The target is a YCII-related domain-containing protein from Chitinophaga, and the binder is a nanobody, a single antibody domain that meets its target largely through three loops, CDR1, CDR2 and CDR3.

Target sequence: MQEFILLIWQDDTLLSDDQQQARSKQLSRWIRDLSQQQLFVTAHTFWDYGYTVTGEANRPLRNINPIRGNMQISGYMIVLAKSIQEATSLAKAYPGINFGAEVEVRELRRS

Starting binder sequence: EVQLVESGGGLVQAGGSLRLSCVASGIPLTLLNLAWYRQPPGNERDWVATIDNGRTYYADSVKGRFTVSRDNAKNTLYLQMNSLEPEDTATYYCWDSILKIWGQGTLVTVSS

Co-folded model of the target and the binder:
Amino acid sequence: MQEFILLIWQDDTLLSDDQQQARSKQLSRWIRDLSQQQLFVTAHTFWDYGYTVTGEANRPLRNINPIRGNMQISGYMIVLAKSIQEATSLAKAYPGINFGAEVEVRELRRS
Amino acid sequence: EVQLVESGGGLVQAGGSLRLSCVASGIPLTLLNLAWYRQPPGNERDWVATIDNGRTYYADSVKGRFTVSRDNAKNTLYLQMNSLEPEDTATYYCWDSILKIWGQGTLVTVSS
């Protein structure tokens, strides 16, 4: 089993209160199912601001708004899977996708 | 359905203590990322305390007086509030950032 990070990109400003409640209900089921299979490791959400630091002139850019169009990185989850294909299948079932989220799947390198 | 339910609020004199509870139902609280917030009358909700991975974090206004803890077997988050001041008067809420859900709140009133 390897660890995979699911980077969550979303724009919650387009969701009604009912849509947010429906997503929360579906997300709680998805997390419980992964946890029961011992595939859920951890998750965190981010504050809605941050900095982009580049090698060009040491000028960090504070990023308060969406980095990709109207989408902003909102958090991450770490899951266990046997392969990136399996991790991607788990991410396809992440309920946020039905509410406009995008998920970026990456394997954590141990060495 | 996942719910967060706070309890333990009430009227207390300045210098007193209260212990708040937040019971999670429908999911083990170990899968959540829980914090305490409070909303003073006529004001916005302010962050109070967080427990994450065995570490505790506090707003400057409550450091040394409040202690956040959890009991995984009871699926409960706690806030121990000591040396209460009138400025601590607020509705206290439990918040989960993973599911983005709030509890209904419990009122704490600190009289001088």

The structures and the effects described here were all computed, the effects from interface scores, and none was measured by experiment. Residues are numbered sequentially along each chain.

The first step made one replacement in CDR3, Leu99Ser. It was predicted to bind the target much worse than the working design, which at this point was the starting binder. Leu99 had packed against the target's Leu27 and Ser28, while its backbone hydrogen-bonded to Ser24. The model gave no dependable placement for the serine variant, so its contacts cannot be described. A likely reason for the loss is that serine, small and polar, offers little to a nonpolar neighbor such as Leu27.

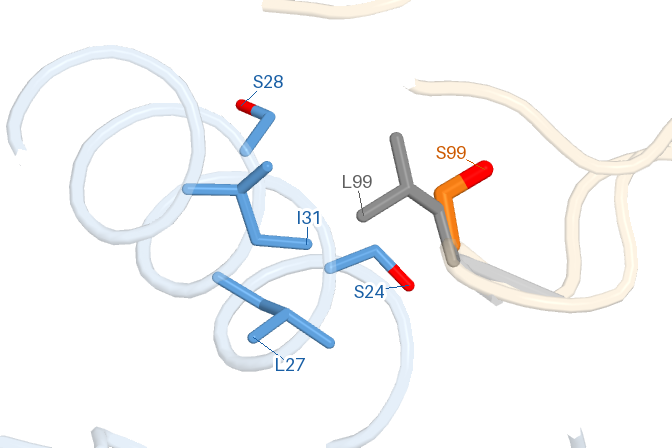
Leu99Ser, with the old side chain in gray, the new one in orange and the target's Ser24, Leu27, Ser28 and Ile31 in blue. In every panel, a dashed line is a polar contact in that particular model; a bond that most other predictions lack is treated as absent in the text.

The second step paired Asp52Ser in CDR2 with Ser97Pro in CDR3. The modeled complex suggested that the pair, versus the working design, greatly loosened binding to the target. Asp52 had hydrogen-bonded to the target's His44 and packed against it, and Ser97 had hydrogen-bonded to Thr45. Again no reliable pose emerged. Serine lacks aspartate's charge and proline lacks serine's hydroxyl, so either change could have cost a polar contact; the pair does not show which mattered more.

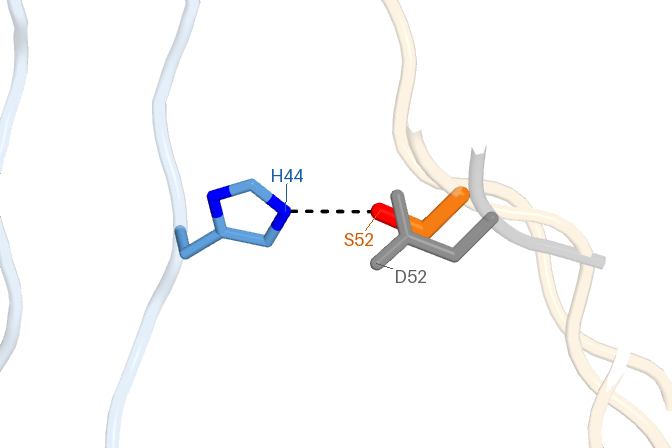
Asp52Ser beside the target's His44.

The third step joined Leu31Tyr in CDR1 to Lys100Asn in CDR3. Predicted affinity after the two replacements stood far below that of the working design. Leu31 had packed among the target's Ile31, Arg32, Ser35 and Phe40. Lys100 had formed a salt bridge with Asp12, though it also lay near the like-charged Arg23. The variant's interface could not be placed with any certainty. Asparagine is neutral and cannot replace the salt bridge, which may explain part of the loss; the share due to tyrosine remains unknown.

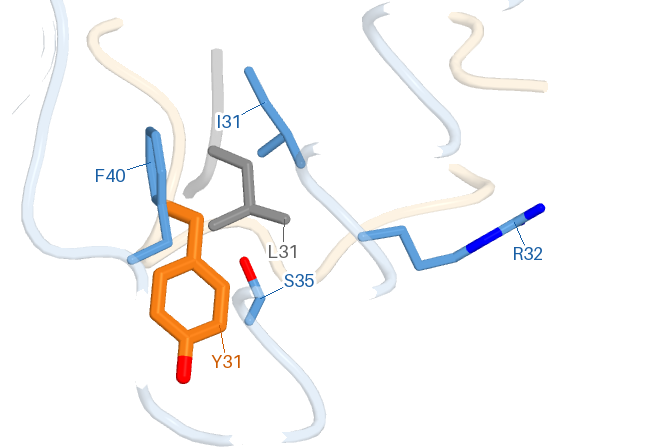
Leu31Tyr near the target's Ile31, Arg32, Ser35 and Phe40.

The fourth step combined Gly26Leu in CDR1 with Asp52Thr in CDR2. The predicted binding outcome, with the working design as the point of comparison, was a large loss. Gly26 had offered a backbone hydrogen bond to the target's Arg32; Leu26 packed against Arg32 instead, without that bond. Thr52 kept only a faint contact with His44. Nearby, the binder's Asn53 gained a hydrogen bond to His44, and Ile27 and Ile98 gained packing, but Leu31 lost its contacts with Ile31 and Ser35. The new contacts evidently did not compensate, perhaps because neutral threonine was a poor stand-in for aspartate beside His44.

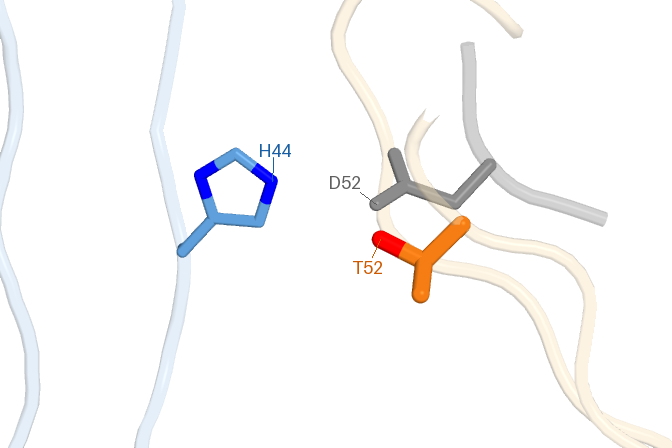
Asp52Thr beside the target's His44.

The fifth step placed two replacements in CDR1, Gly26Trp and Asn33Gln. Together they were predicted to bind the target better than the working design, and both were carried forward. Trp26 kept the backbone hydrogen bond to the target's Arg32 and added packing against Ser28, Arg29 and Arg32. Asn33 had made only slight contact with Ala43 and His44; the side chain of Gln33 hydrogen-bonded to the backbone of Ala43 and packed on His44. A broad aromatic ring and a longer amide probably gave the loop more to hold with, though the step does not divide the credit between them.

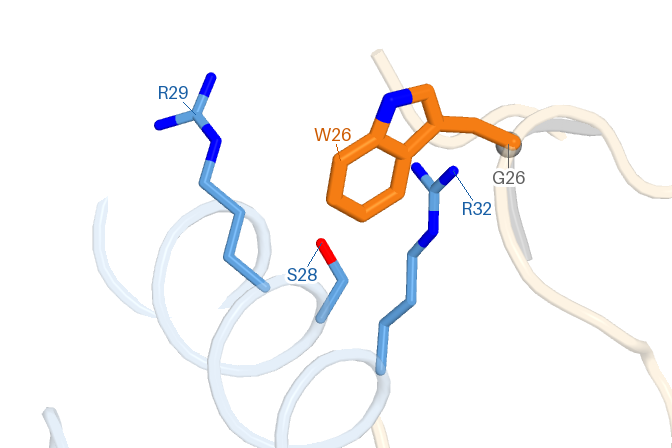
Gly26Trp near the target's Ser28, Arg29 and Arg32.

The sixth step tried Asp52Glu in CDR2 and Ser97Glu in CDR3. The modeled complex suggested that these replacements, versus the working design, greatly loosened binding to the target. Asp52's hydrogen bond to His44 disappeared, leaving Glu52 with little contact there. Glu97 packed on Thr45 and hydrogen-bonded to it, replacing the bond from Ser97's backbone. Elsewhere, Lys100 lost its salt bridge with Asp12. Glutamate carries the same charge as aspartate, so the longer side chain may simply have suited the place beside His44 less well, but the two changes cannot be separated.

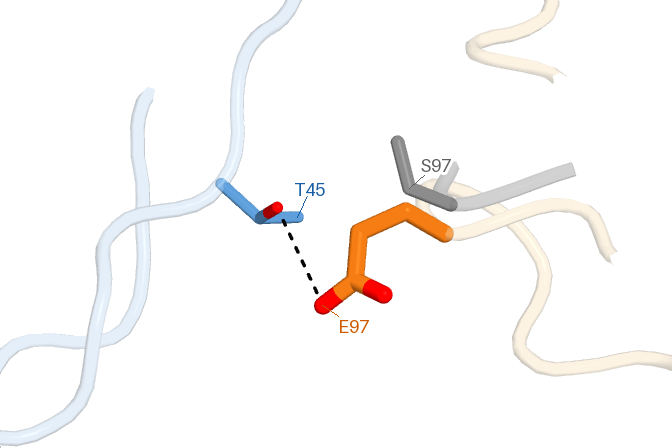
Ser97Glu beside the target's Thr45.

The seventh step exchanged two isoleucines for phenylalanine, Ile27Phe in CDR1 and Ile101Phe in CDR3. Predicted affinity after the pair stood far below that of the working design. Phe27 packed on the target's Ser28, as Ile27 had, and also reached Ile31 and Arg32. Ile101 had made only slight contact with Ser24, and Phe101 made none that lasted. Leu31 lost its packing on Ser35, and Ser97 its backbone hydrogen bond to Thr45. These losses may have contributed, but the contacts do not account for so large a drop.

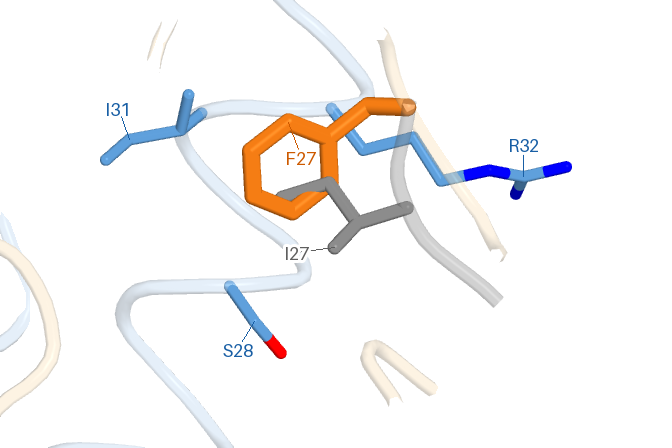
Ile27Phe near the target's Ser28, Ile31 and Arg32.

The eighth step introduced Leu31Phe in CDR1 and Ile98Trp in CDR3. The predicted binding outcome, with the working design as the point of comparison, was a large loss. Leu31 had packed on the target's Ile31, Ser35 and Phe40, and Ile98 on Ala43 and His44. The model did not settle on an arrangement for the variant. Both new side chains are bulkier aromatics, and one or both may have been too large for the space available.

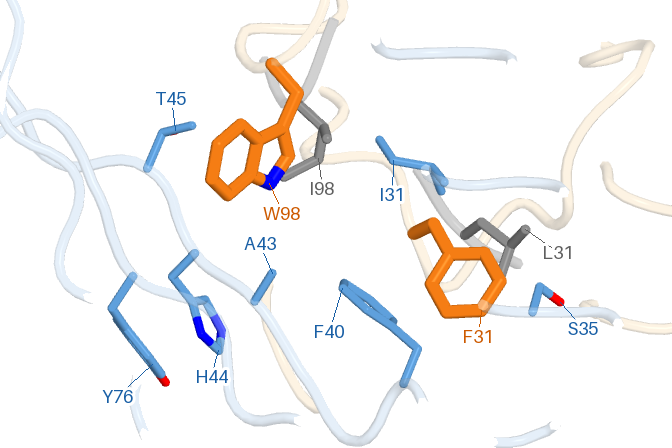
Leu31Phe and Ile98Trp with the target's Ile31, Ser35, Phe40, Ala43, His44, Thr45 and Tyr76.

The ninth step returned to CDR3 with Leu99Ala alone. It was predicted to bind the target much worse than the working design. Leu99 still packed on the target's Leu27 and Ser28, with its backbone bonded to Ser24, and the alanine variant yielded no trustworthy pose. Alanine is nonpolar but much smaller than leucine, so the likely lesson is that nonpolar character without enough bulk was insufficient here.

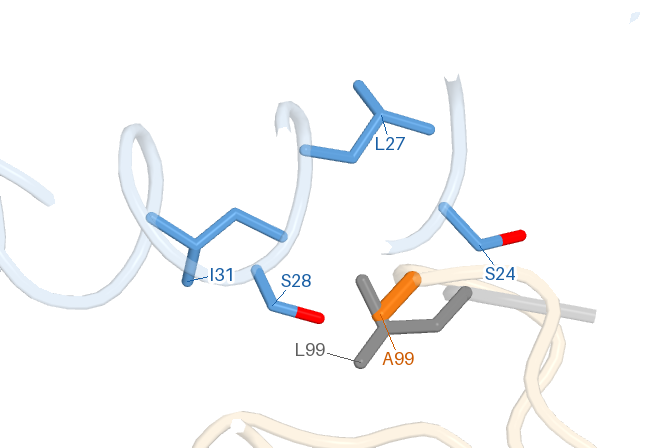
Leu99Ala near the target's Ser24, Leu27, Ser28 and Ile31.

The tenth step made a single replacement in CDR1, Leu31Thr. The modeled complex suggested that it, versus the working design, tightened binding to the target, and threonine was carried forward. Thr31 kept packing on the target's Ile31 and Phe40 but gave up Ser35. Meanwhile the neighboring Ile27, which had packed on Ser28, also came into contact with Ile31 and Arg32. The smaller side chain may have let Ile27 settle more closely, offsetting what position 31 itself gave up.

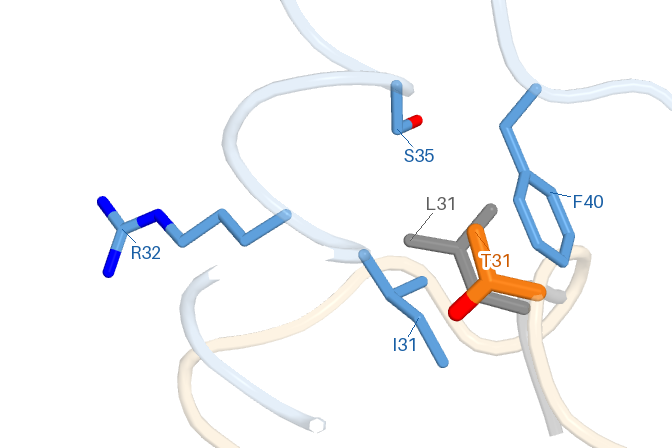
Leu31Thr near the target's Ile31, Arg32, Ser35 and Phe40.

The eleventh step combined Gln33Ser in CDR1 with Lys100Asn in CDR3. Predicted affinity after the two replacements stood far below that of the working design. Ser33 lost the hydrogen bond to Ala43's backbone and kept only a trace of contact with His44. Asn100 held no lasting contact, so the salt bridge to Asp12 was gone. Ser97 gained a hydrogen bond to Thr45, while Ile98 lost its packing on His44. Serine is shorter than glutamine and asparagine lacks lysine's charge; either shortfall could have contributed.

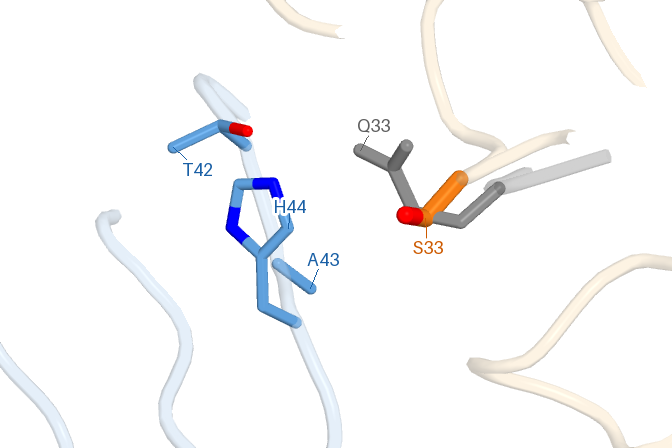
Gln33Ser near the target's Thr42, Ala43 and His44.

The twelfth step tested Leu99Asn on its own. The predicted binding outcome, with the working design as the point of comparison, was a large loss. Asn99 preserved the backbone hydrogen bond to Ser24, packed on Ser28 and even added a side-chain hydrogen bond to Ser28's backbone. Ser97 also gained a hydrogen bond to Thr45. What vanished was the packing on Leu27. The polar amide was probably a poor exchange for leucine's nonpolar surface, despite the added hydrogen bonds.

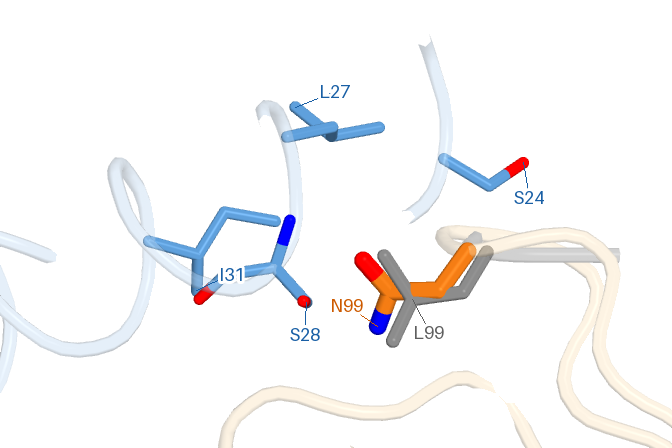
Leu99Asn near the target's Ser24, Leu27, Ser28 and Ile31.

The thirteenth step altered CDR1 twice, with Pro28Ser and Gln33Ile. The pair was predicted to bind the target much worse than the working design. Pro28 had only grazed the target's Ser35, whereas Gln33 had hydrogen-bonded to Ala43's backbone and packed on His44. No firm pose was obtained. Isoleucine has no polar group in its side chain to replace glutamine's hydrogen bond, a plausible source of the loss, though a contribution from serine at position 28 cannot be excluded.

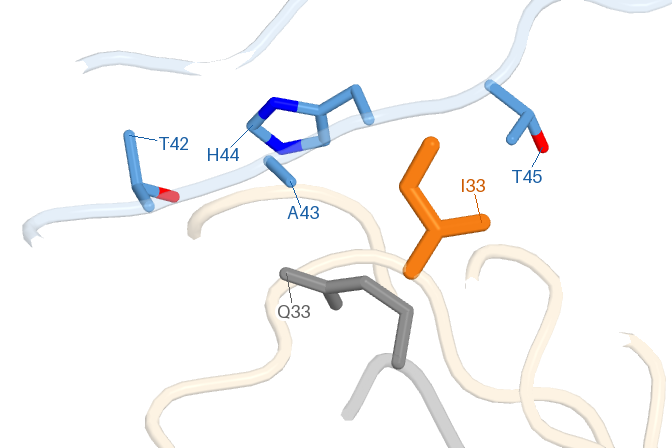
Gln33Ile near the target's Thr42, Ala43, His44 and Thr45.

The fourteenth step set Ile27Arg in CDR1 beside Ile98Leu in CDR3. The modeled complex suggested that the pair, versus the working design, greatly loosened binding to the target. Ile27 had packed on Ser28, Ile31 and Arg32, and Ile98 on Ala43 and His44; the variant's own contacts could not be resolved. Arginine would bring a positive charge toward the target's Arg32, so repulsion is a reasonable suspicion. Leucine is close to isoleucine in size and polarity, but its effect was not isolated.

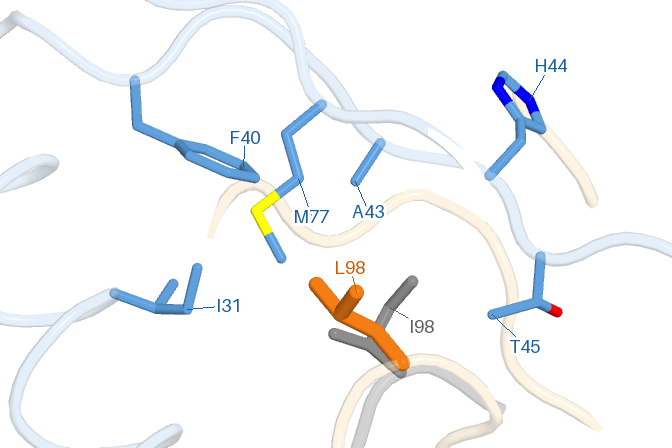
Ile98Leu near the target's Ile31, Phe40, Ala43, His44, Thr45 and Met77.

The fifteenth step changed position 98 alone, with Ile98Thr. Predicted affinity after this replacement stood far below that of the working design. Ile98 had packed on Ala43 and His44, and no dependable pose showed what threonine did in its place. Threonine is smaller and more polar than isoleucine, so lost nonpolar contact is the likeliest explanation.

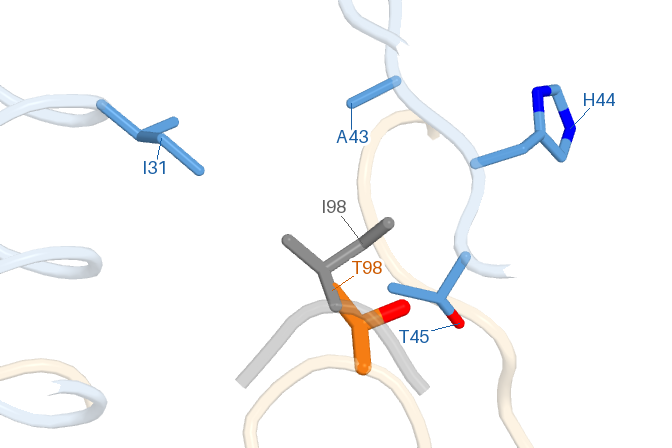
Ile98Thr near the target's Ile31, Ala43, His44 and Thr45.

The sixteenth step made neighboring changes in CDR3, Ser97His and Leu99Val. The predicted binding outcome, with the working design as the point of comparison, was a large loss. His97 lost the backbone hydrogen bond to Thr45 and made little other contact with it. Val99 kept its backbone bond to Ser24 and packed on Ser24 and Ser28, but no longer on Leu27. Gln33 also let go of Ala43 and His44. Valine is nonpolar but smaller than leucine, which may explain the missing Leu27 contact; the histidine's share is unclear.

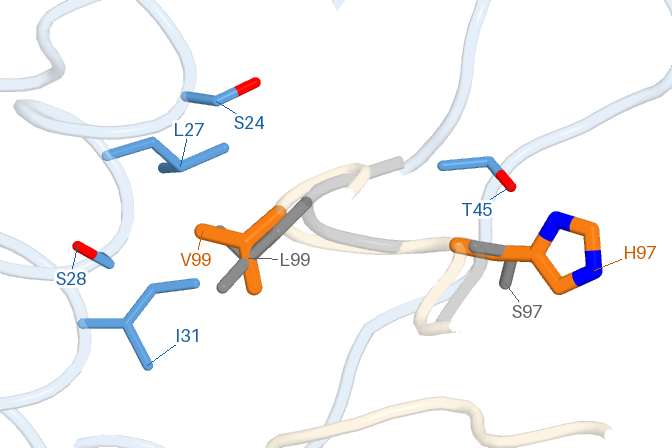
Ser97His and Leu99Val with the target's Ser24, Leu27, Ser28, Ile31 and Thr45.

The seventeenth step restored two of the starting binder's CDR1 residues, through Trp26Gly and Gln33Asn. Together they were predicted to bind the target much worse than the working design. Gly26 retained only slight contact with Arg32, losing both the ring's packing and the backbone hydrogen bond. Asn33 still hydrogen-bonded to Ala43's backbone but no longer packed on His44, and Ile27 lost its contact with Arg32. The missing aromatic surface probably mattered, though the shorter amide may have too.

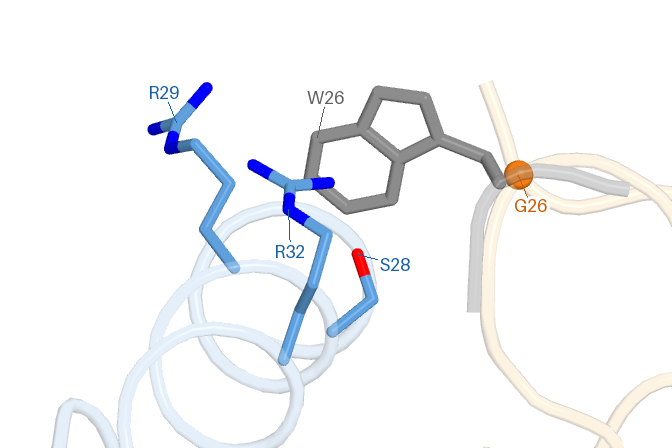
Trp26Gly near the target's Ser28, Arg29 and Arg32.

The eighteenth step replaced one CDR1 residue, Ile27Gly. The modeled complex suggested that it, versus the working design, greatly loosened binding to the target. Ile27 had packed on Ser28, Ile31 and Arg32, and the glycine variant gave no clear pose. Glycine has no side chain with which to pack, which probably accounts for much of the loss.

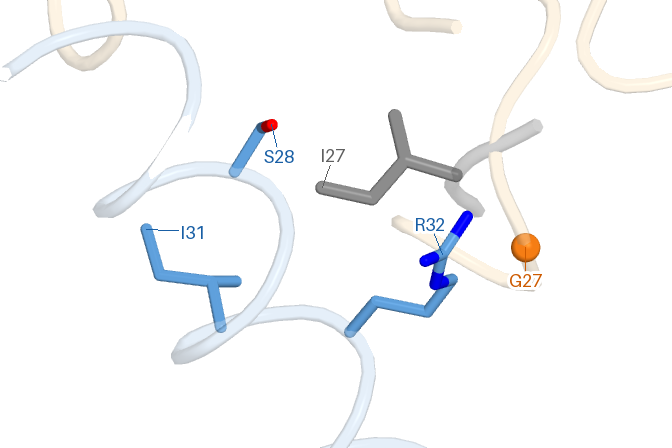
Ile27Gly near the target's Ser28, Ile31 and Arg32.

The best design overall was therefore the one reached at the tenth step, carrying Gly26Trp, Leu31Thr and Asn33Gln. It was predicted to bind far better than the starting binder.

Final binder sequence: EVQLVESGGGLVQAGGSLRLSCVASWIPLTTLQLAWYRQPPGNERDWVATIDNGRTYYADSVKGRFTVSRDNAKNTLYLQMNSLEPEDTATYYCWDSILKIWGQGTLVTVSS

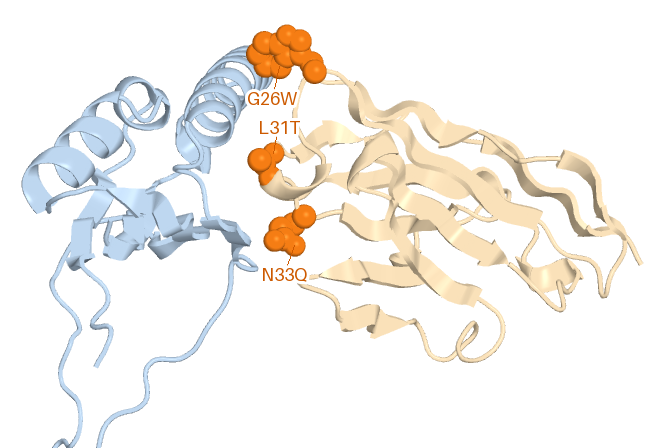
The whole final complex, with the target in pale blue, the binder in pale orange and the side chains that differ from the start as orange spheres.

What this target wants, as far as the predictions show, is a nonpolar core flanked by well-placed polar contacts. The clearest case is position 99, which favored leucine against Leu27 and Ser28: serine, alanine and asparagine each failed alone, and valine failed in company. Position 98 favored isoleucine against Ala43 and His44; threonine alone was much worse, and tryptophan and leucine fared badly in pairs. Position 27 also favored isoleucine, since glycine alone was costly, while phenylalanine and arginine lost alongside other changes.

At position 31 the predictions favored modest size: threonine alone improved on leucine, and the larger tyrosine and phenylalanine appeared only in losing pairs. Tryptophan at 26, beside Ser28, Arg29 and Arg32, and glutamine at 33, reaching Ala43 and His44, were favored as a pair, and reversing both was costly. Their separate worth is untested.

The polar positions call for more caution, because every change there came with another. The predictions favor keeping aspartate at 52 for His44, serine at 97 for Thr45 and lysine at 100 for Asp12. What they advise against most firmly is trimming or polarizing the side chains at 98 and 99, or removing the one at 27.